Target, a histidine kinase/HSP90-like ATPase domain-containing protein from Catellatospora methionotrophica (possibly one domain of it): MSSANLQFSVPAGGQGVRAARDAISAAVRQWGFTDPGWVYEICAVTTELVNNAVCHGGGCRGVALSADDASVTVHVTDSSPAEPRQRPGAYGLAIVAAFARAFDTTRLPAGKRVWATMRPCPAIRA

Starting binder, a 113-residue nanobody: QVQLQESGGGLVQAGGSLRLSCAASGNISSFDSNGWYRQAPGKEREFVAAIYSDGRTVYADSVKGRFTISRDNAKNTVYLQMNSLKPEDTAVYYCASDYGDYWGQGTQVTVSS

Backbone model:
């Protein structure tokens, strides 16, 4: 696989995070990223990113995945373009930092996108 | 509302064993995963182990071969068996469901030399 992409909206309410994880898990497995530990990590990263968008970012406007042979990047877009300072504690990016090899924020006109690039999957393709 | 409660922590000498329990107020078979994290004073929270609803398990490299995660759906409980404990395992241990959607309050594990 030379590249793959997925983009979707997150349903409103408390089931949105679960829907995002299910979509991401299904997509990465279909693309050949099947190592159970790696799939756990991307689901945990997704959970933290979407929860931050919902709790601190004015709502989650969308989730995207981009993948190549080497890595997968999760992108979460929210509605809060002017959040310059991360609060310490439970709503930080500690889980993203533990599992992703890189992450950062890109400012947008009507919000921001937080992205996280995962470590290489041990069993990339069969 | 899901509530998770850890128990089984305590003080143990290096080389010893402890079993942690995480009781859920809801039905744990409805979670896609259950797991354990830990946080030592002044350090970042780190992943320890997880178990999927289908029984597959995942471990951090630092605990592989020493720790075993399991779940008992009939008792609505997730366990962490910790063997060959080292002082570096000293931390507050937290159980989590569904990749960190729900968290317990933590239980202290202290391993003395």
């Amino acid at each position: 696989m030379s590249s793959a992409n997925l983009q979707f909206s997150v349903p409103a309410g408390g089931q949105g995070v679960r829907a995002a994880r299910d979509a991401i898990s299904a997509a990465v497995r279909q693309w050949g990223f099947t190592d159970p530990g790696w799939v756990y990590e991307i689901c945990a990263v997704t959970t933290e990113l979407v929860n931050n968008a919902v709790c601190h970012g004015g709502g989650c406007r969308g989730v995207a995945l981009s993948a190549d042979d080497a890595s997968v990047t999760v992108h979460v877009t929210d509605s809060s373009p002017a959040e310059p300072r991360q609060r310490p504690g439970a709503y930080g990016l500690a889980i993203v930092a533990a599992f992703a090899r890189a992450f950062d924020t890109t400012r947008l006109p009507a919000g921001k996108r937080v992205w996280a690039t995962m470590r290489p999957c041990p069993a990339i393709r069969a | 509302q899901v509530q998770l409660q850890e128990s089984g922590g305590g003080l143990v000498q290096a080389g010893g064993s402890l079993r942690l329990s995480c009781a859920a107020s809801g039905n744990i078979s409805s979670f896609d995963s259950n797991g354990w994290y830990r946080q030592a004073p002044g350090k970042e929270r780190e992943f320890v182990a997880a178990i999927y609803s289908d029984g597959r398990t995942v471990y951090a490299d630092s605990v592989k071969g020493r720790f075993t995660i399991s779940r008992d759906n009939a008792k609505n409980t997730v366990y962490l068996q910790m063997n060959s404990l080292k002082p570096e395992d000293t931390a507050v241990y937290y159980c989590a469901s569904d990749y960190g959607d729900y968290w317990g309050q933590g239980t202290q594990v202290t391993v003395s030399s």

All structures and binding effects here came from prediction, not measurement. Nanobody residues are numbered sequentially along the chain.

The site was largely helical. In the starting model, the target's Tyr40 lay against binder Ser33 (CDR1), Ala50 and Tyr52 (CDR2), Tyr99 (CDR3), and framework residues Tyr37 and Phe47. Binder Asp98 formed salt bridges with the target's Arg18 and Arg21, while binder Asp101 engaged Arg21 and Asn51.

## Candidate 1

Within the binder, S33M + Y52E sharply decreased predicted affinity for the target. Both original residues had touched the target's Tyr40, and binder Tyr52 had also hydrogen-bonded to the backbone of Pro36 and Tyr40. No reliable pose emerged. Added bulk at 33 or a charge replacing the ring at 52 may have disturbed this packing.

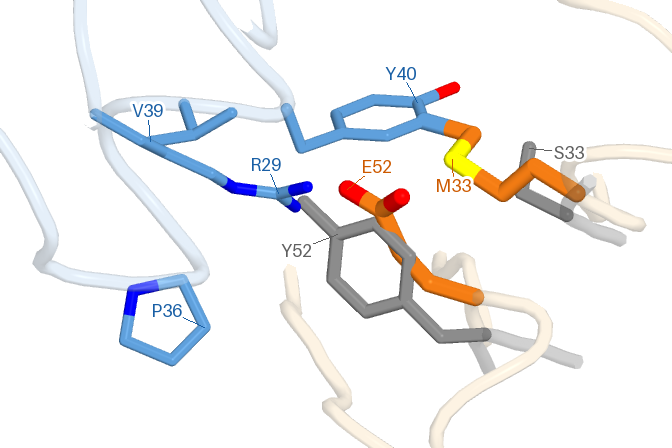
Y52E and S33M near target Pro36 and Tyr40, with old side chains gray, new ones orange and target residues blue. These views use one predicted model apiece and draw its polar contacts as dashes; the description keeps to bonds found in a majority of the models.

## Candidate 2

S33G + A50M + Y52F + G100K left the nanobody a much weaker binder in the prediction. Three changes altered residues resting on the target's Tyr40, and the fourth put a long, charged chain where glycine had grazed target Thr47. The placement became too uncertain to show which mattered.

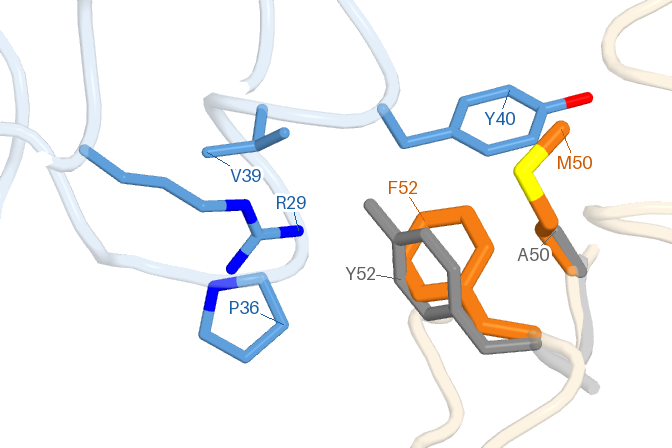
Y52F and A50M overlaid on the earlier pose, near target Pro36 and Tyr40.

## Candidate 3

The computed effect of S30N + R56K on binding, judged against the best design so far, was a large reduction. Binder Ser30 had only brushed the target's Arg18, while Arg56 had rested on target Pro36, close to the like-charged Arg29. The pose shifted, and neither new residue held a steady contact. Lysine kept the positive charge, but perhaps lacked arginine's flat packing surface.

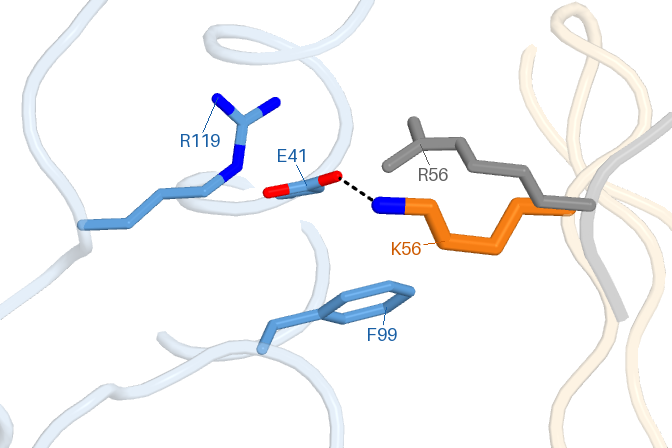
R56K, with the old binder overlaid on the new pose, shown with target Glu41, Phe99 and Arg119.

## Candidate 4

With F31P + Y52F + Y99F + D101S, the binder was predicted to grip the target far worse. Binder Phe31 had made no lasting contact, although proline could have reshaped CDR1. The other changes removed two tyrosine hydroxyls and the charge that had paired with the target's Arg21. Without a dependable pose, these costs could not be separated.

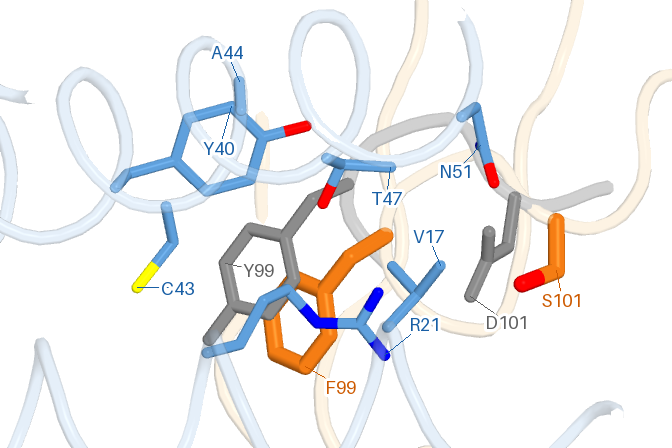
Y99F and D101S overlaid on the earlier pose, near target Arg21, Tyr40 and Asn51.

## Candidate 5

After F31N + D98E, the complex was expected to form much less readily. Binder Phe31 had no steady target partner, and glutamate preserved the charge with which Asp98 had bridged the target's Arg18 and Arg21. Even so, no trustworthy pose was found, a result the old contacts did not readily explain.

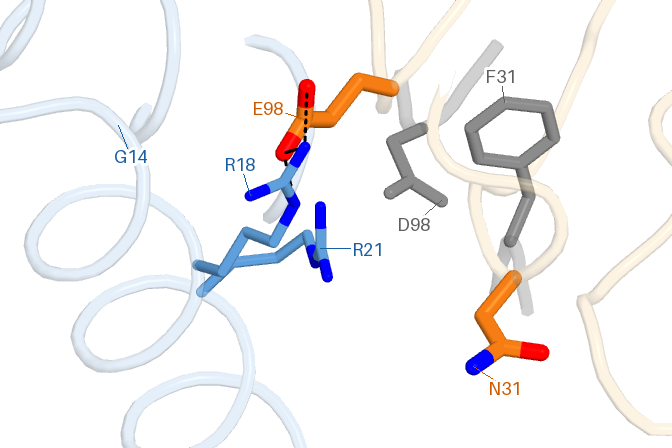
D98E and F31N, with target Gly14, Arg18 and Arg21.

## Candidate 6

For S33G + Y99D, predicted binding was steeply down. Binder Ser33 had touched the target's Tyr40, and Tyr99 had spread across target Arg21, Tyr40, Cys43 and Ala44. The model could not settle on a pose. A short carboxylate probably covered this partly nonpolar patch poorly, even with an arginine nearby.

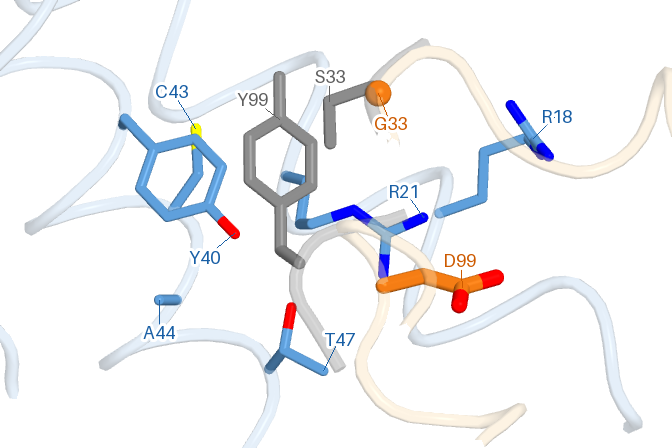
Y99D and S33G overlaid on the earlier pose, near target Arg21, Tyr40, Cys43 and Ala44.

## Candidate 7

Y52F + D54G + R56K + D101P greatly lowered the binder's modelled affinity. Binder Asp54 had no regular contact, but Tyr52 and Arg56 had both leaned on the target's Pro36, and Asp101 had bonded with target Arg21 and Asn51. The pose became uncertain. Proline could replace neither of the aspartate's interactions and may also have constrained CDR3.

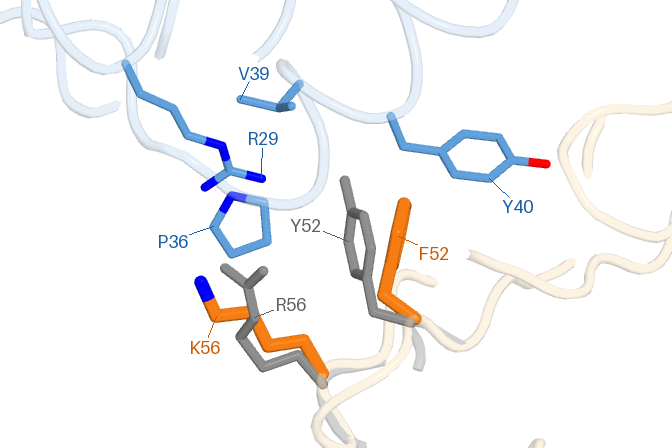
Y52F and R56K overlaid on the earlier pose, near target Arg29, Pro36 and Tyr40.

## Candidate 8

I28V + Y52F + Y99F + D101S made for a far weaker predicted binder. Binder Ile28 had no stable target contact, and the other changes repeated those of candidate 4, again without a credible pose. Since Phe31 was intact this time, suspicion fell on the shared trio, which removed polar groups without adding packing surface.

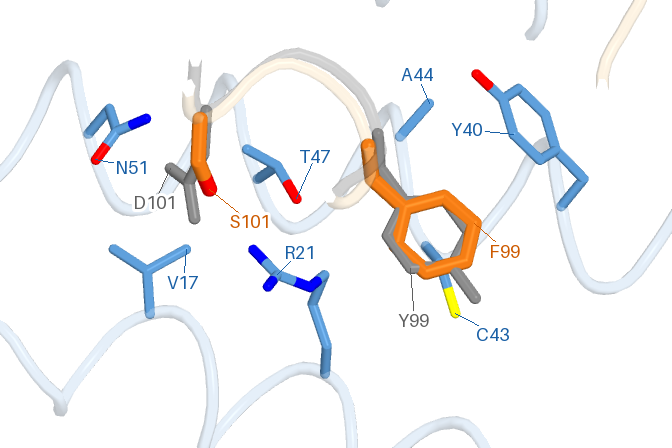
Y99F and D101S overlaid on the earlier pose, with target Arg21, Ala44, Thr47 and Asn51.

## Candidate 9

Against the best design so far, still the starting one, the predicted effect of Y52F + D98E + G100L + D101R was an improvement. The pose shifted. Where binder Gly100 had hardly reached the target's Thr47, leucine packed against target Tyr40, Glu41, Ala44, Ile95 and Phe99. Binder Arg101 formed a salt bridge with target Glu48, replacing the aspartate's links to Arg21 and Asn51.

Binder Glu98 lost the arginine bridges and had no steady partner, but binder Asp32 now paired with the target's Arg21. Binder Phe52 kept only its packing on target Tyr40, whose hydrogen bond with binder Tyr37 gave way to one with Ser33. Binder Tyr37 and Phe47 also lost contact with target Ile95 and Phe99, respectively. Filling a mostly hydrophobic patch with leucine plausibly helped, though no change was isolated. All four were carried forward.

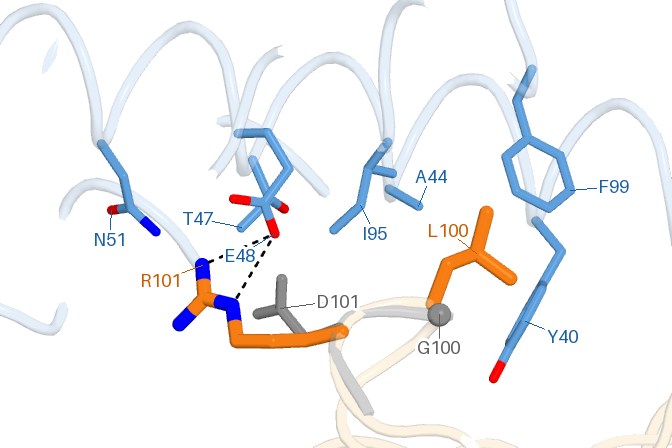
D101R and G100L, with the old binder overlaid on the new pose, near target Tyr40, Ala44, Glu48 and Phe99.

## Candidate 10

Carrying G35H + Y99W, the binder was computed to hold the target far worse than candidate 9, and it adopted a different pose. Binder Gly35 had skimmed the target's Tyr40, whereas histidine only brushed target Ile95. Binder Trp99 kept the tyrosine's packing partners and added target Thr47, but lost a backbone hydrogen bond to Tyr40. Histidine may have crowded a space that glycine left open.

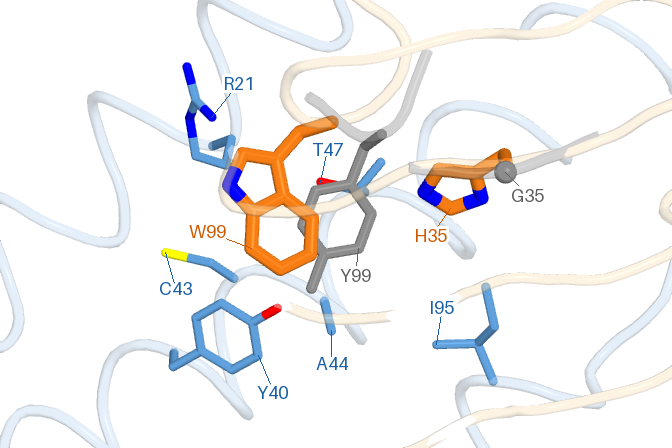
Y99W and G35H, with the old binder overlaid on the new pose, near target Arg21, Tyr40, Thr47 and Ile95.

## Candidate 11

Once S33A + F52T + Y99L + L100A were introduced, the complex was predicted to form far less readily. All four original residues had contacted the target's Tyr40, and every replacement was smaller. No convincing pose remained, consistent with the loss of Ser33's hydroxyl, both rings and much of Leu100's reach from the binder.

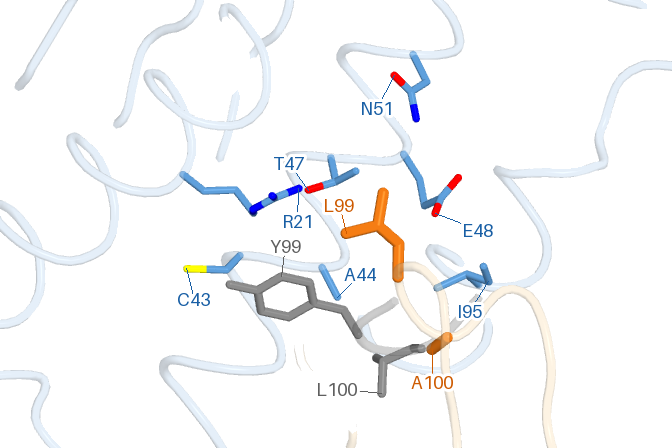
Y99L and L100A overlaid on the earlier pose, near target Arg21, Ala44 and Ile95.

## Candidate 12

The prediction for S33D + Y99W was that binding went up. Binder Asp33 retained the serine's packing and hydrogen bond with the target's Tyr40. Binder Trp99 covered target Arg21, Tyr40, Cys43 and Ala44 and extended to Thr47, although the backbone hydrogen bond to Tyr40 disappeared. Binder Val58 gained packing on target Pro36. Lost were binder Arg101's bridge to target Glu48, Leu100's contact with target Ile95, and Asp32's packing on target Arg21, though that salt bridge survived.

The broader ring may have fitted the helical surface better, or aspartate may have accepted the hydrogen bond more strongly. Y99W had also appeared in candidate 10, pointing to G35H as the likely problem there. Both changes were carried forward, making this the best design so far.

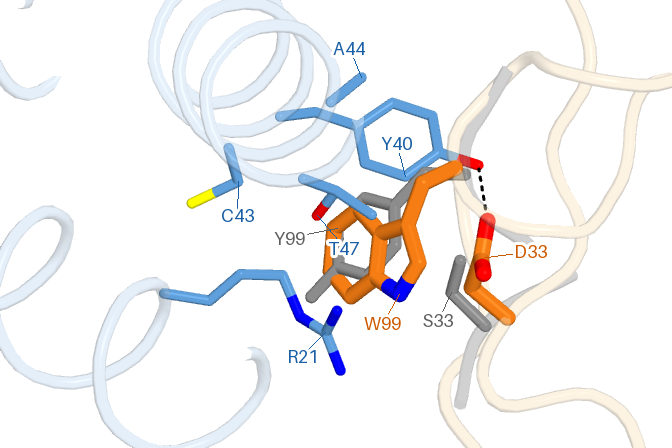
Y99W and S33D, with target Arg21, Tyr40, Cys43, Ala44 and Thr47.

## Candidate 13

D33H + F52V + W99Y + L100G cut the binder's predicted affinity heavily relative to candidate 12. All four positions had touched the target's Tyr40, and no pose could now be assigned with confidence. Tyrosine at binder position 99 had been workable in candidate 9, so the other three changes seemed the likelier causes.

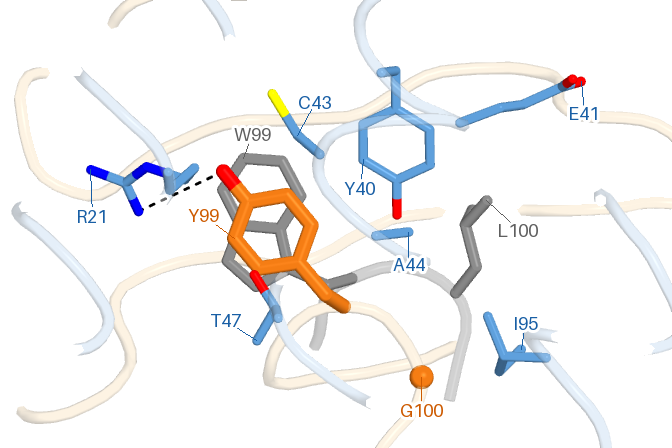
W99Y and L100G, with target Arg21, Tyr40, Glu41 and Ala44.

## Candidate 14

D33E + A50N + F52G + L100Y left a much poorer binder by prediction. These changes also surrounded the target's Tyr40, lengthening its hydrogen-bond partner, making a small nonpolar contact polar, removing one ring and adding another. No reliable arrangement emerged, so neither crowding nor lost packing could be singled out.

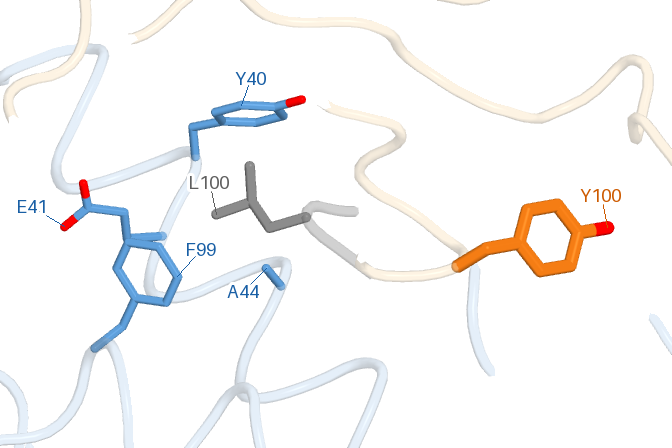
L100Y overlaid on the earlier pose, near target Tyr40, Glu41, Ala44 and Phe99.

## Candidate 15

The modelled effect of G35D + L100G, compared with the best design so far, was a severe reduction. Binder Gly35 had lain at the edge of the target's Tyr40, and Leu100 had packed on target Tyr40, Glu41, Ala44 and Phe99. The pose was left unresolved. Glycine gave up that packing, while aspartate, like histidine earlier, may not have fitted at 35.

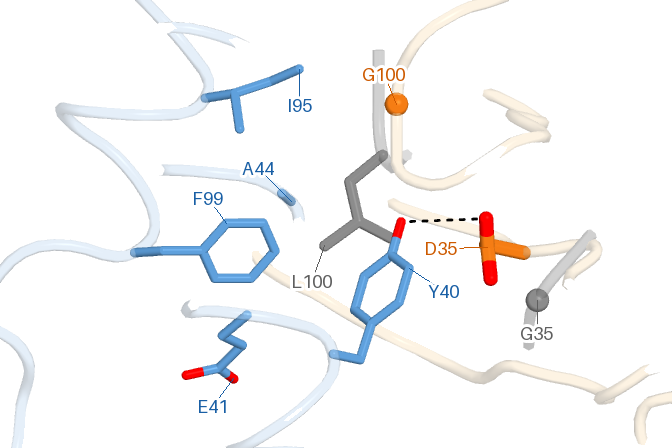
L100G and G35D, with target Tyr40, Glu41, Ala44 and Phe99.

## Candidate 16

With D32L + N34E + R56K + L100N, the expected grip on the target was far worse. Binder Asp32 had bridged the target's Arg18 and Arg21, Asn34 had just grazed target Tyr40, and Arg56 had sat near target Arg29. There was no dependable new pose. Removing the salt bridges and making binder position 100 polar were both plausible costs.

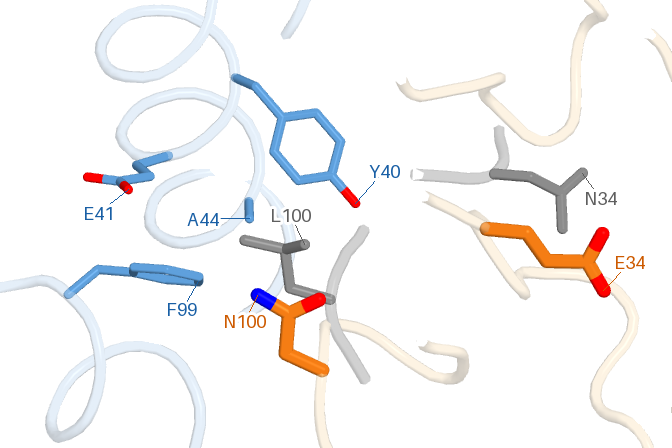
L100N and N34E, with target Tyr40, Glu41, Ala44 and Phe99.

## Candidate 17

Following F52I + L100F, the complex was computed to form much less readily. Binder Ile52 did not maintain the phenylalanine's contact with the target's Tyr40. Binder Phe100 still packed on target Tyr40, Ala44 and Phe99 but lost Glu41, and framework Trp103 came away from the target's Phe99. All four side chains were hydrophobic, suggesting that shape mattered.

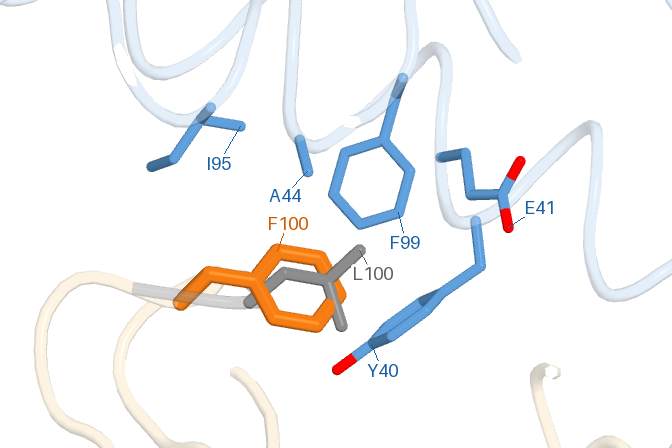
L100F, with target Tyr40, Glu41, Ala44, Ile95 and Phe99.

## The resulting design

Candidate 12 was the best overall, with a confidently modelled interface and far better predicted binding than the start. It carried S33D + Y52F + D98E + Y99W + G100L + D101R.

Final sequence: QVQLQESGGGLVQAGGSLRLSCAASGNISSFDDNGWYRQAPGKEREFVAAIFSDGRTVYADSVKGRFTISRDNAKNTVYLQMNSLKPEDTAVYYCASEWLRYWGQGTQVTVSS

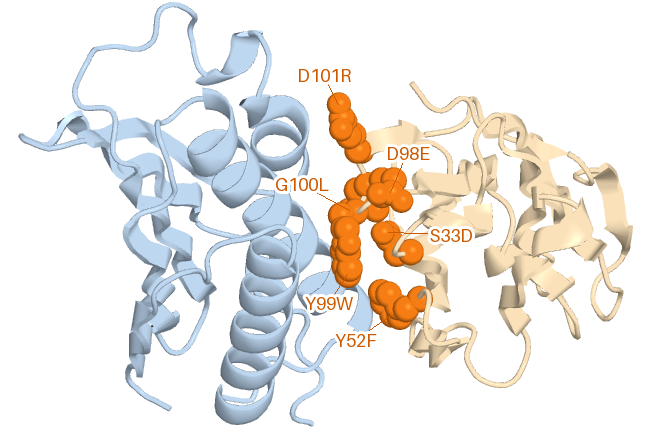
The whole final complex, with the target pale blue, the binder pale orange and side chains differing from the start as orange spheres.

## What this target wants

The predictions favored enclosing the target's Tyr40. On the binder, that meant a compact hydrogen-bonding residue at 33 (aspartate in the best design), alanine at 50 and an aromatic ring at 52. In CDR3, they favored a large aromatic at 99, with tryptophan spanning target Arg21 to Thr47, and leucine at 100 against target Tyr40, Glu41, Ala44 and Phe99.

Around this core, acidic binder Asp32 paired with the target's Arg18 and Arg21. The framework contributed too: binder Tyr37 hydrogen-bonded to target Glu41, Phe47 covered target Pro36, Gly37 and Tyr40, and Tyr37, Arg45 and Trp103 packed on the target's Phe99. Binder Glu98 and Arg101 were retained without steady final contacts, so their value remained unclear.

The predictions disfavored designs that added a side chain at binder position 35, removed the ring at 52 or 99, or replaced Leu100 with something smaller, polar or aromatic. Because every candidate combined changes, these preferences remain inferences about individual positions.